Side-chain replacements in a nanobody modelled against a transcobalamin-like domain

The starting design was a 121-residue nanobody (VHH), positioned with all three complementarity-determining regions (CDRs) against a transcobalamin-like C-terminal domain-containing protein from Enterococcaceae. All structures and effects on binding described here were computed, not measured.

Target sequence: MKKLNRLVLGATLIVTLAGCGAKDSQKTTESSESSAKVSIVLKEENKEFDSKEVSVKEDAVLYDVLKDNYNIEDTKGFITSIDGHKQDEKANKYWLYTINGKQAEKGVQETNVSDGDNVVFDLSKLD

Starting design: QVQLVESGGGLVQAGGSLRLSCAASGFTLDFVITGWYRQAPGKQRELVAAIFGNGITNYADFVKGRFTISRGNAKNTVYLQMNSLSVEDTAVYYCATGGGASGGRGGWGYWGQGTQVTVSS

Residues were numbered sequentially along each chain, not by an antibody scheme. In CDR1, Thr28 hydrogen-bonded to target Glu110, Phe31 lay against target Gln109 and Glu110, and Ile33 met target Phe78, Tyr94 and Leu126. In CDR2, Phe52 shared that aromatic pair and Asn54 touched target Thr75 and Phe78. In CDR3, Gly100 and Ala101 paired with the backbone of target Tyr97, while Trp108 rested on target Leu126. Each design was made from, and compared with, the best so far, termed the incumbent.

Design 1 combined Phe31→His in CDR1 with Gly100→Leu and Gly109→His in CDR3, and was predicted to bind far less strongly than the starting design. It could not be placed reliably on the target, so its contacts were unknown. The replacements may have disturbed the packing of Phe31 or the backbone pairing of Gly100, but their effects could not be separated.

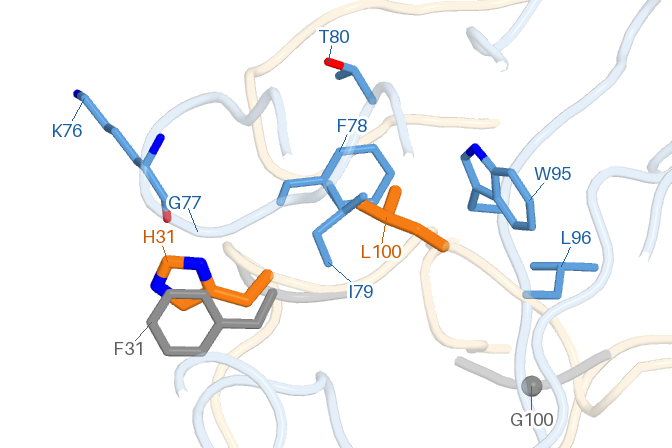
Gly100→Leu and Phe31→His are overlaid on the earlier pose near target Phe78, Ile79 and Trp95, with old side chains gray, new ones orange and target residues blue. Here and below, any dashes link polar atoms that lie close in one sampled model; a bond that most other predictions lack is treated as absent in the text.

Design 2, carrying Phe31→Glu, Gly103→Asn and Gly107→Glu, showed greatly reduced predicted binding and likewise had no dependable placement. The two CDR3 glycines had only grazed target Asn46 and Leu96, respectively. A carboxylate at binder position 31 might have been repelled by target Glu110, although no contacts were available to support this.

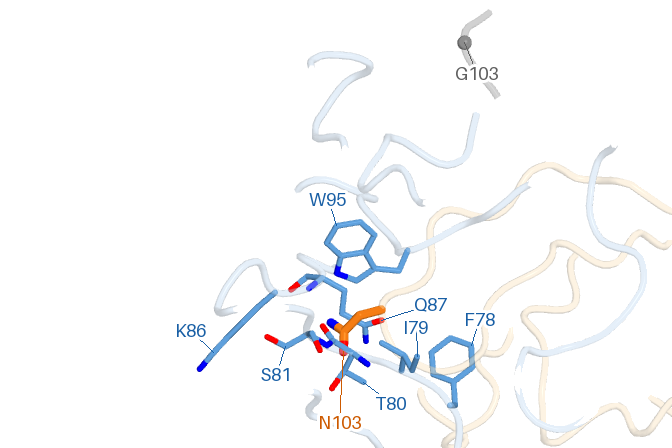
Gly103→Asn is overlaid on the earlier pose, with target Phe78, Thr80, Gln87 and Trp95 drawn.

According to the model, Arg105→Lys in CDR3 (design 3) likely enhanced binding, and this design became the incumbent. The arginine had made no consistent contact, whereas the lysine's backbone hydrogen-bonded to target Gln103. Since the charge was conserved, the benefit may have come from how the loop settled.

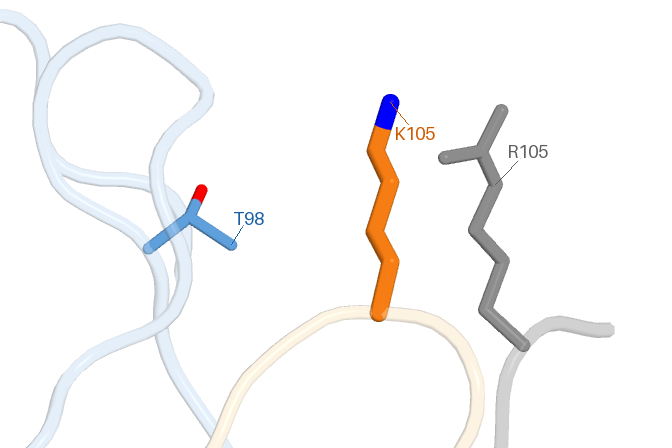
Arg105→Lys is shown beside target Thr98, with the earlier binder superposed on the new pose.

Design 4, Gly103→Thr, was flagged for a possible loss of predicted affinity. In the incumbent, Gly103 formed backbone hydrogen bonds with target Tyr97 and Ala104; threonine merely brushed target Thr98, Gly101 and Gln103. A β-branched residue has less backbone freedom than glycine and probably disfavored the paired conformation.

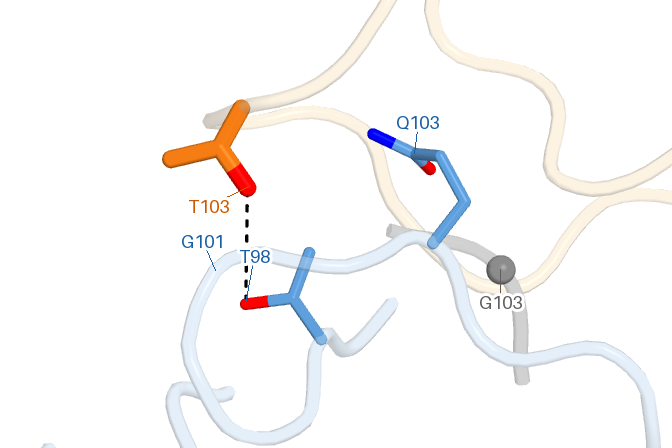
Gly103→Thr is shown near target Thr98, Gly101 and Gln103, with the earlier binder superposed on the new pose.

Design 5 combined Phe31→Asn, Gly99→Arg and Gly104→Ala, and was computed to bind far more weakly than the incumbent. No trustworthy pose emerged. Phe31 had covered target Gly77, Gln109 and Glu110, and both glycines had lightly touched the target strand around Leu96. Lost aromatic packing and crowding along that strand were both plausible causes.

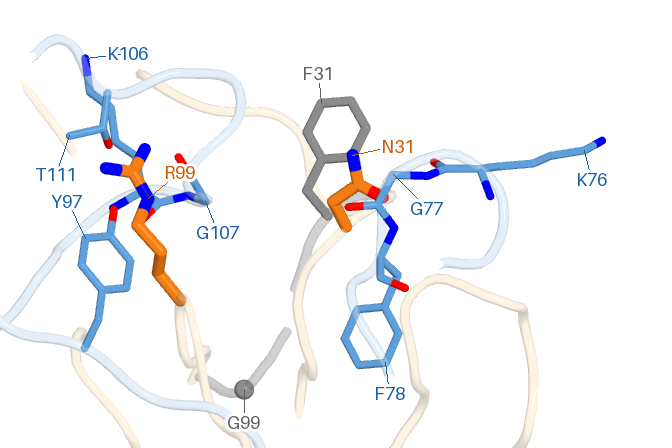
Phe31→Asn and Gly99→Arg are overlaid on the earlier pose near target Gly77, Phe78 and Tyr97.

Design 6, with Phe52→Thr and Asn54→Ile in CDR2, showed improved predicted binding and became the incumbent. Thr52 kept the contacts with target Phe78 and Tyr94 but not Glu89, which binder Ile56 now met. Ile54 reached target Phe78 as well as Thr75, a reasonable setting for a nonpolar side chain. The pose shifted, pairing binder Gly99 with the backbone of target Tyr97 and costing binder Thr28 a hydrogen bond to target Glu110. Neither replacement could be credited alone.

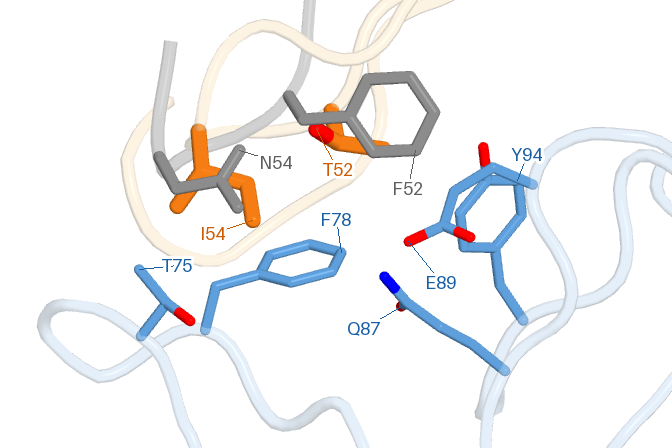
Phe52→Thr and Asn54→Ile are shown with target Thr75, Phe78, Glu89 and Tyr94.

The model indicated that Asp30→Tyr, Gly98→Phe and Gly109→Leu (design 7) likely diminished binding. All three positions had made little or no contact before. Tyr30 now hydrogen-bonded to the backbone of target Thr75 and Lys76, Phe98 met target Leu96 and Leu126, and Leu109 lay along target Gln103 to Glu105. Binder Thr28 also recovered its bond, but Gly99 lost its pairing with target Tyr97, suggesting that added side-chain contact did not compensate for a disturbed CDR3 backbone.

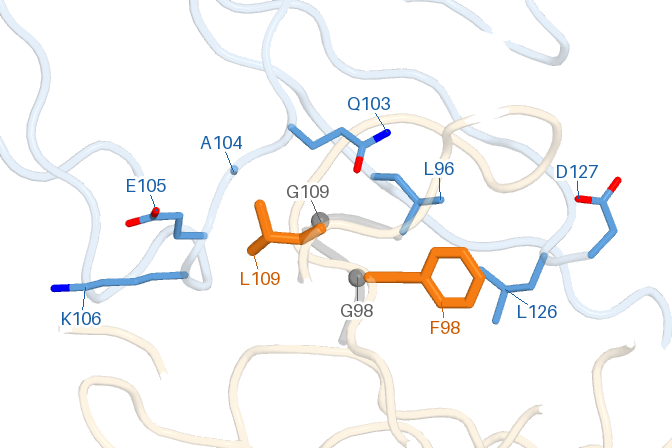
Gly109→Leu and Gly98→Phe are shown with target Leu96, Gln103, Glu105 and Leu126.

Design 8 combined Ile54→Glu, Ser102→Gly and Trp108→Tyr, and was predicted to bind more strongly than the incumbent, which it succeeded. Glu54 still lay against target Thr75 and Phe78 and added a hydrogen bond to target Gln87, despite the like charge of target Glu89 nearby. Ser102 had touched target Asp122, whereas Gly102 paired with the backbone of target Tyr97, which binder Gly99 released. Tyr108 retained the contact with target Leu126. In the shifted pose, binder Gly100 paired with target Ile79 and Trp95, and Thr28 regained its bond to target Glu110. The extra glycine may have let CDR3 fit the target's strands more closely, but no design isolated it.

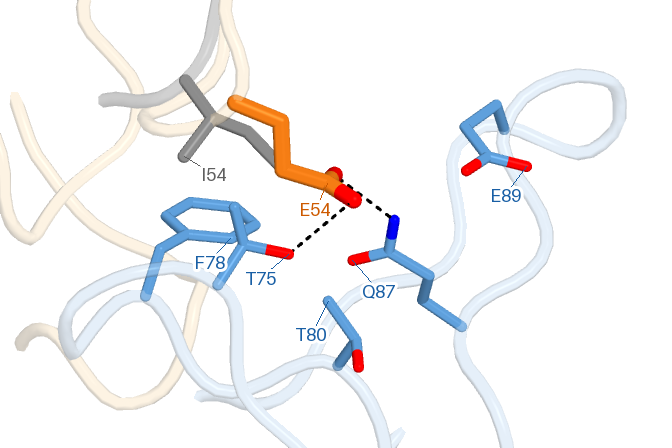
Ile54→Glu is shown with target Thr75, Phe78, Gln87 and Glu89.

Design 9, Gly53→Val in CDR2, showed sharply reduced predicted binding. Valine pressed against target Phe78, which glycine had only skimmed. The pose moved, however, and binder Phe31 left target Gly77 and Gln109 while framework Val2 left target Lys106. There was apparently too little room for valine without displacing the nanobody.

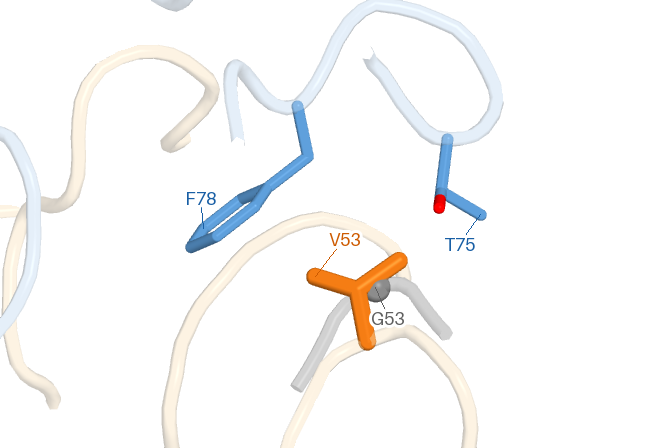
Gly53→Val is shown with target Thr75 and Phe78.

By the model's account, Gly103→Arg (design 10) likely weakened binding greatly. Glycine had lightly touched target Leu96, Tyr97, Ala104 and Lys106; arginine only grazed target Thr98. The pose shifted, and although binder Asn58 gained contacts with target Asn92 and Tyr94, Gly100 lost its bonds to target Ile79 and Trp95. As with threonine earlier, a side chain here seemed to disrupt the loop's fit.

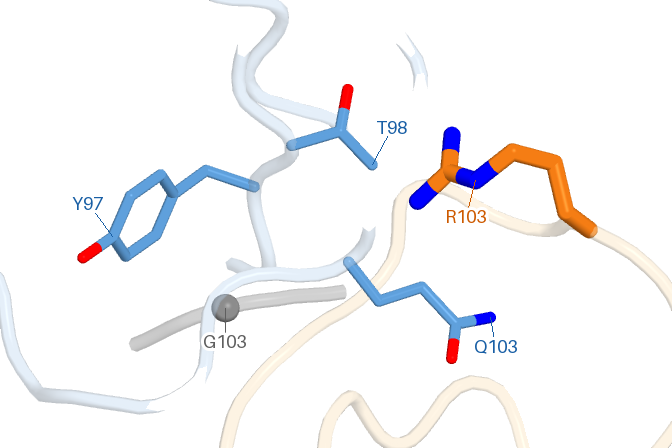
Gly103→Arg is shown near target Tyr97, Thr98 and Gln103, with the earlier binder superposed on the new pose.

Design 11, Phe31→Tyr with Thr52→Phe, was flagged for a possible large loss of predicted affinity. Tyr31 kept target Gly77 and Gln109 but lost Glu110. The restored Phe52 reached target Glu89 again, while binder Glu54 lost its contacts with target Phe78 and Gln87. The larger ring may have displaced Glu54, though the new hydroxyl at position 31 could also have contributed.

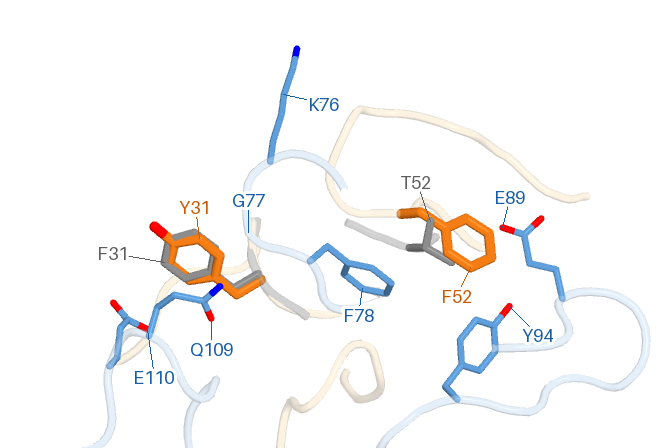
Phe31→Tyr and Thr52→Phe are shown with target Gly77, Phe78, Glu89, Tyr94 and Gln109.

Design 12 paired Asn58→Tyr in CDR2 with Gly100→Glu, and was expected to bind far less strongly than the incumbent. Tyr58 met target Asn92, where asparagine had lacked a stable partner. Glu100, however, lost the backbone bonds to target Ile79 and Trp95, and in the altered pose binder Ala101 lost its own to target Trp95 and Val108. This unpairing of CDR3 seemed the likelier cause.

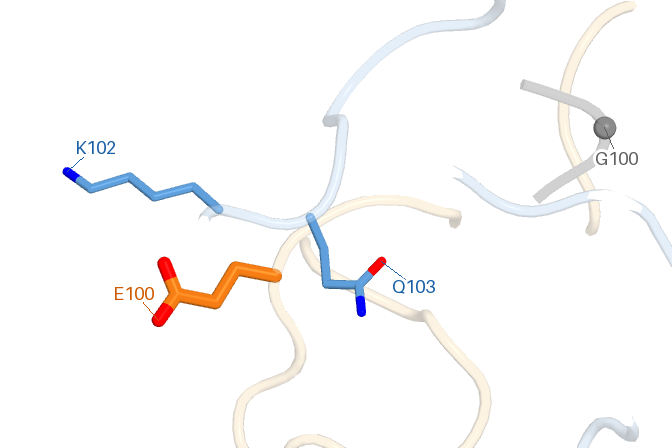
Gly100→Glu is shown near target Lys102 and Gln103, with the earlier binder superposed on the new pose.

Design 13, Gly104→Asn, showed much weaker modelled binding. Glycine had paired with the backbone of target Tyr97, but asparagine made no lasting contact. The pose shifted, and binder Gly100 and Ala101 both lost their hold on target Ile79. The segment thus appeared to bind as a unit, sensitive to a replacement several residues away.

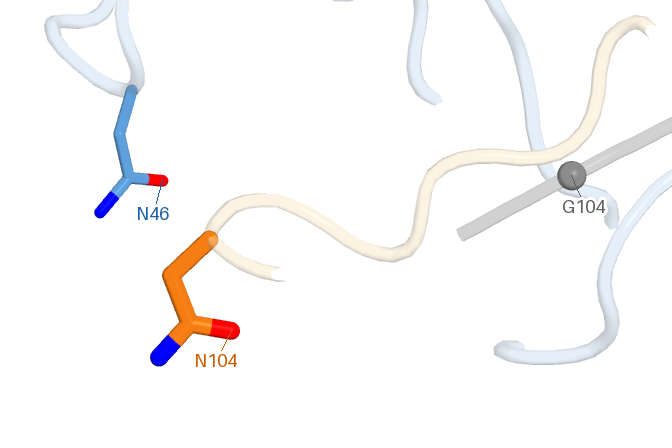
Gly104→Asn is shown with target Asn46, the earlier binder being superposed on the new pose.

The model suggested that Thr28→Ser in CDR1 (design 14) likely diminished binding. Serine kept the backbone hydrogen bond to target Glu110 but lost the side-chain one, perhaps because threonine's methyl group had helped orient the hydroxyl. Binder Glu54 also lost target Phe78 and Gln87, a distant change that the local contacts did not explain.

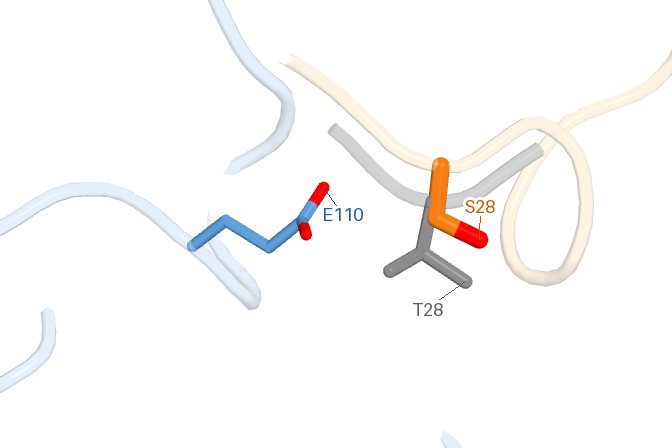
Thr28→Ser is shown with target Glu110.

Design 15, Ala101→Ile, was flagged for a possible drop in computed affinity. Alanine had nestled against target Ile79 and Val108 while pairing with the backbone of target Trp95 and Val108. Isoleucine only skimmed target Thr98, Asp122 and Ser124 in a shifted pose, and binder Gly100 lost its backbone bonds. The site, although nonpolar, was probably too small for it.

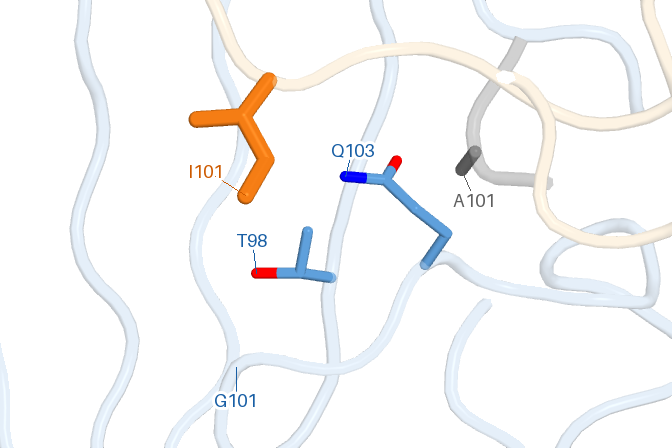
Ala101→Ile is shown near target Thr98, Gly101 and Gln103, with the earlier binder superposed on the new pose.

Design 16 combined Gly100→Asp and Gly102→Ala, and was predicted to bind far more weakly than the incumbent. Asp100 moved from target Ile79 and Trp95 to Gln103, and Ala102 exchanged the pairing with target Tyr97 for a glancing contact with Thr98. Between them, binder Ala101 lost its backbone bonds, again suggesting little tolerance for added side chains.

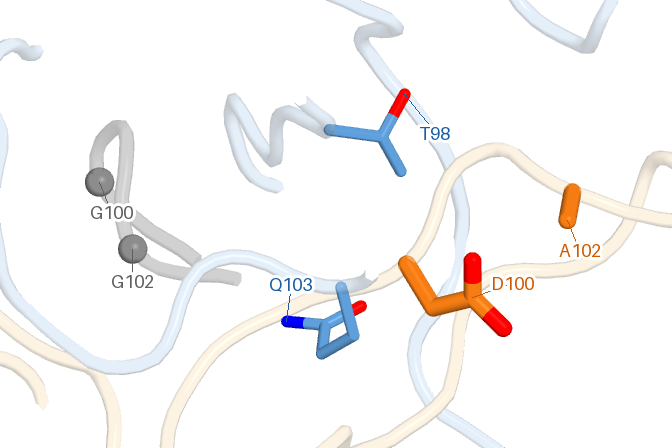
Gly100→Asp and Gly102→Ala are shown near target Thr98 and Gln103, with the earlier binder superposed on the new pose.

Design 8 was the best overall, with a confidently modelled interface and far better predicted binding than the starting design. It differed from the start by Phe52→Thr, Asn54→Glu (by way of isoleucine), Ser102→Gly, Arg105→Lys and Trp108→Tyr.

Final design: QVQLVESGGGLVQAGGSLRLSCAASGFTLDFVITGWYRQAPGKQRELVAAITGEGITNYADFVKGRFTISRGNAKNTVYLQMNSLSVEDTAVYYCATGGGAGGGKGGYGYWGQGTQVTVSS

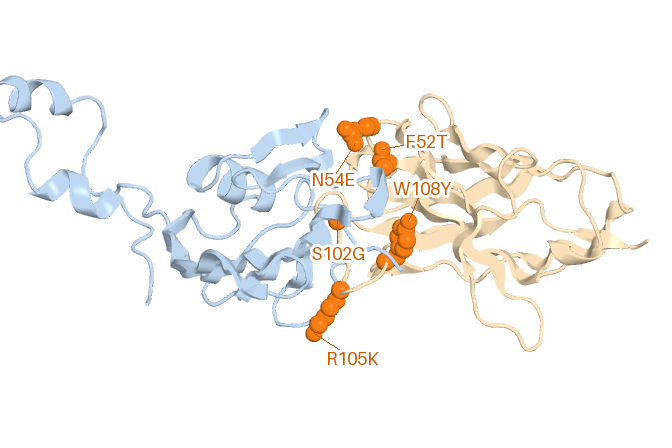
The whole final complex is shown with the target pale blue, the binder pale orange and the side chains that differ from the start as orange spheres.

The predictions chiefly favored a CDR3 of very small residues that could bond to the target through its backbone. This meant glycine at binder position 100 against target Ile79 and Trp95, alanine at 101 against target Ile79 and Val108, and glycines at 102 to 104 along target Tyr97. Lysine was preferred to arginine at 105, and an aromatic residue at 108 covered target Leu126. In CDR1, threonine at 28 was favored over serine for bonding to target Glu110. Phenylalanine at 31 accompanied every improvement, although it was never replaced alone. In CDR2, the favored arrangement around target Phe78 was a compact Thr52, Gly53, and a Glu54 able to reach target Gln87. Binder Val2, Phe27, Ile33, Tyr37, Ile56 and Tyr110 also lined the interface but went untested. The predictions disfavored larger residues at binder positions 53 and 100 to 104, and more generally any bulk that gained local contact at the expense of CDR3 backbone pairing.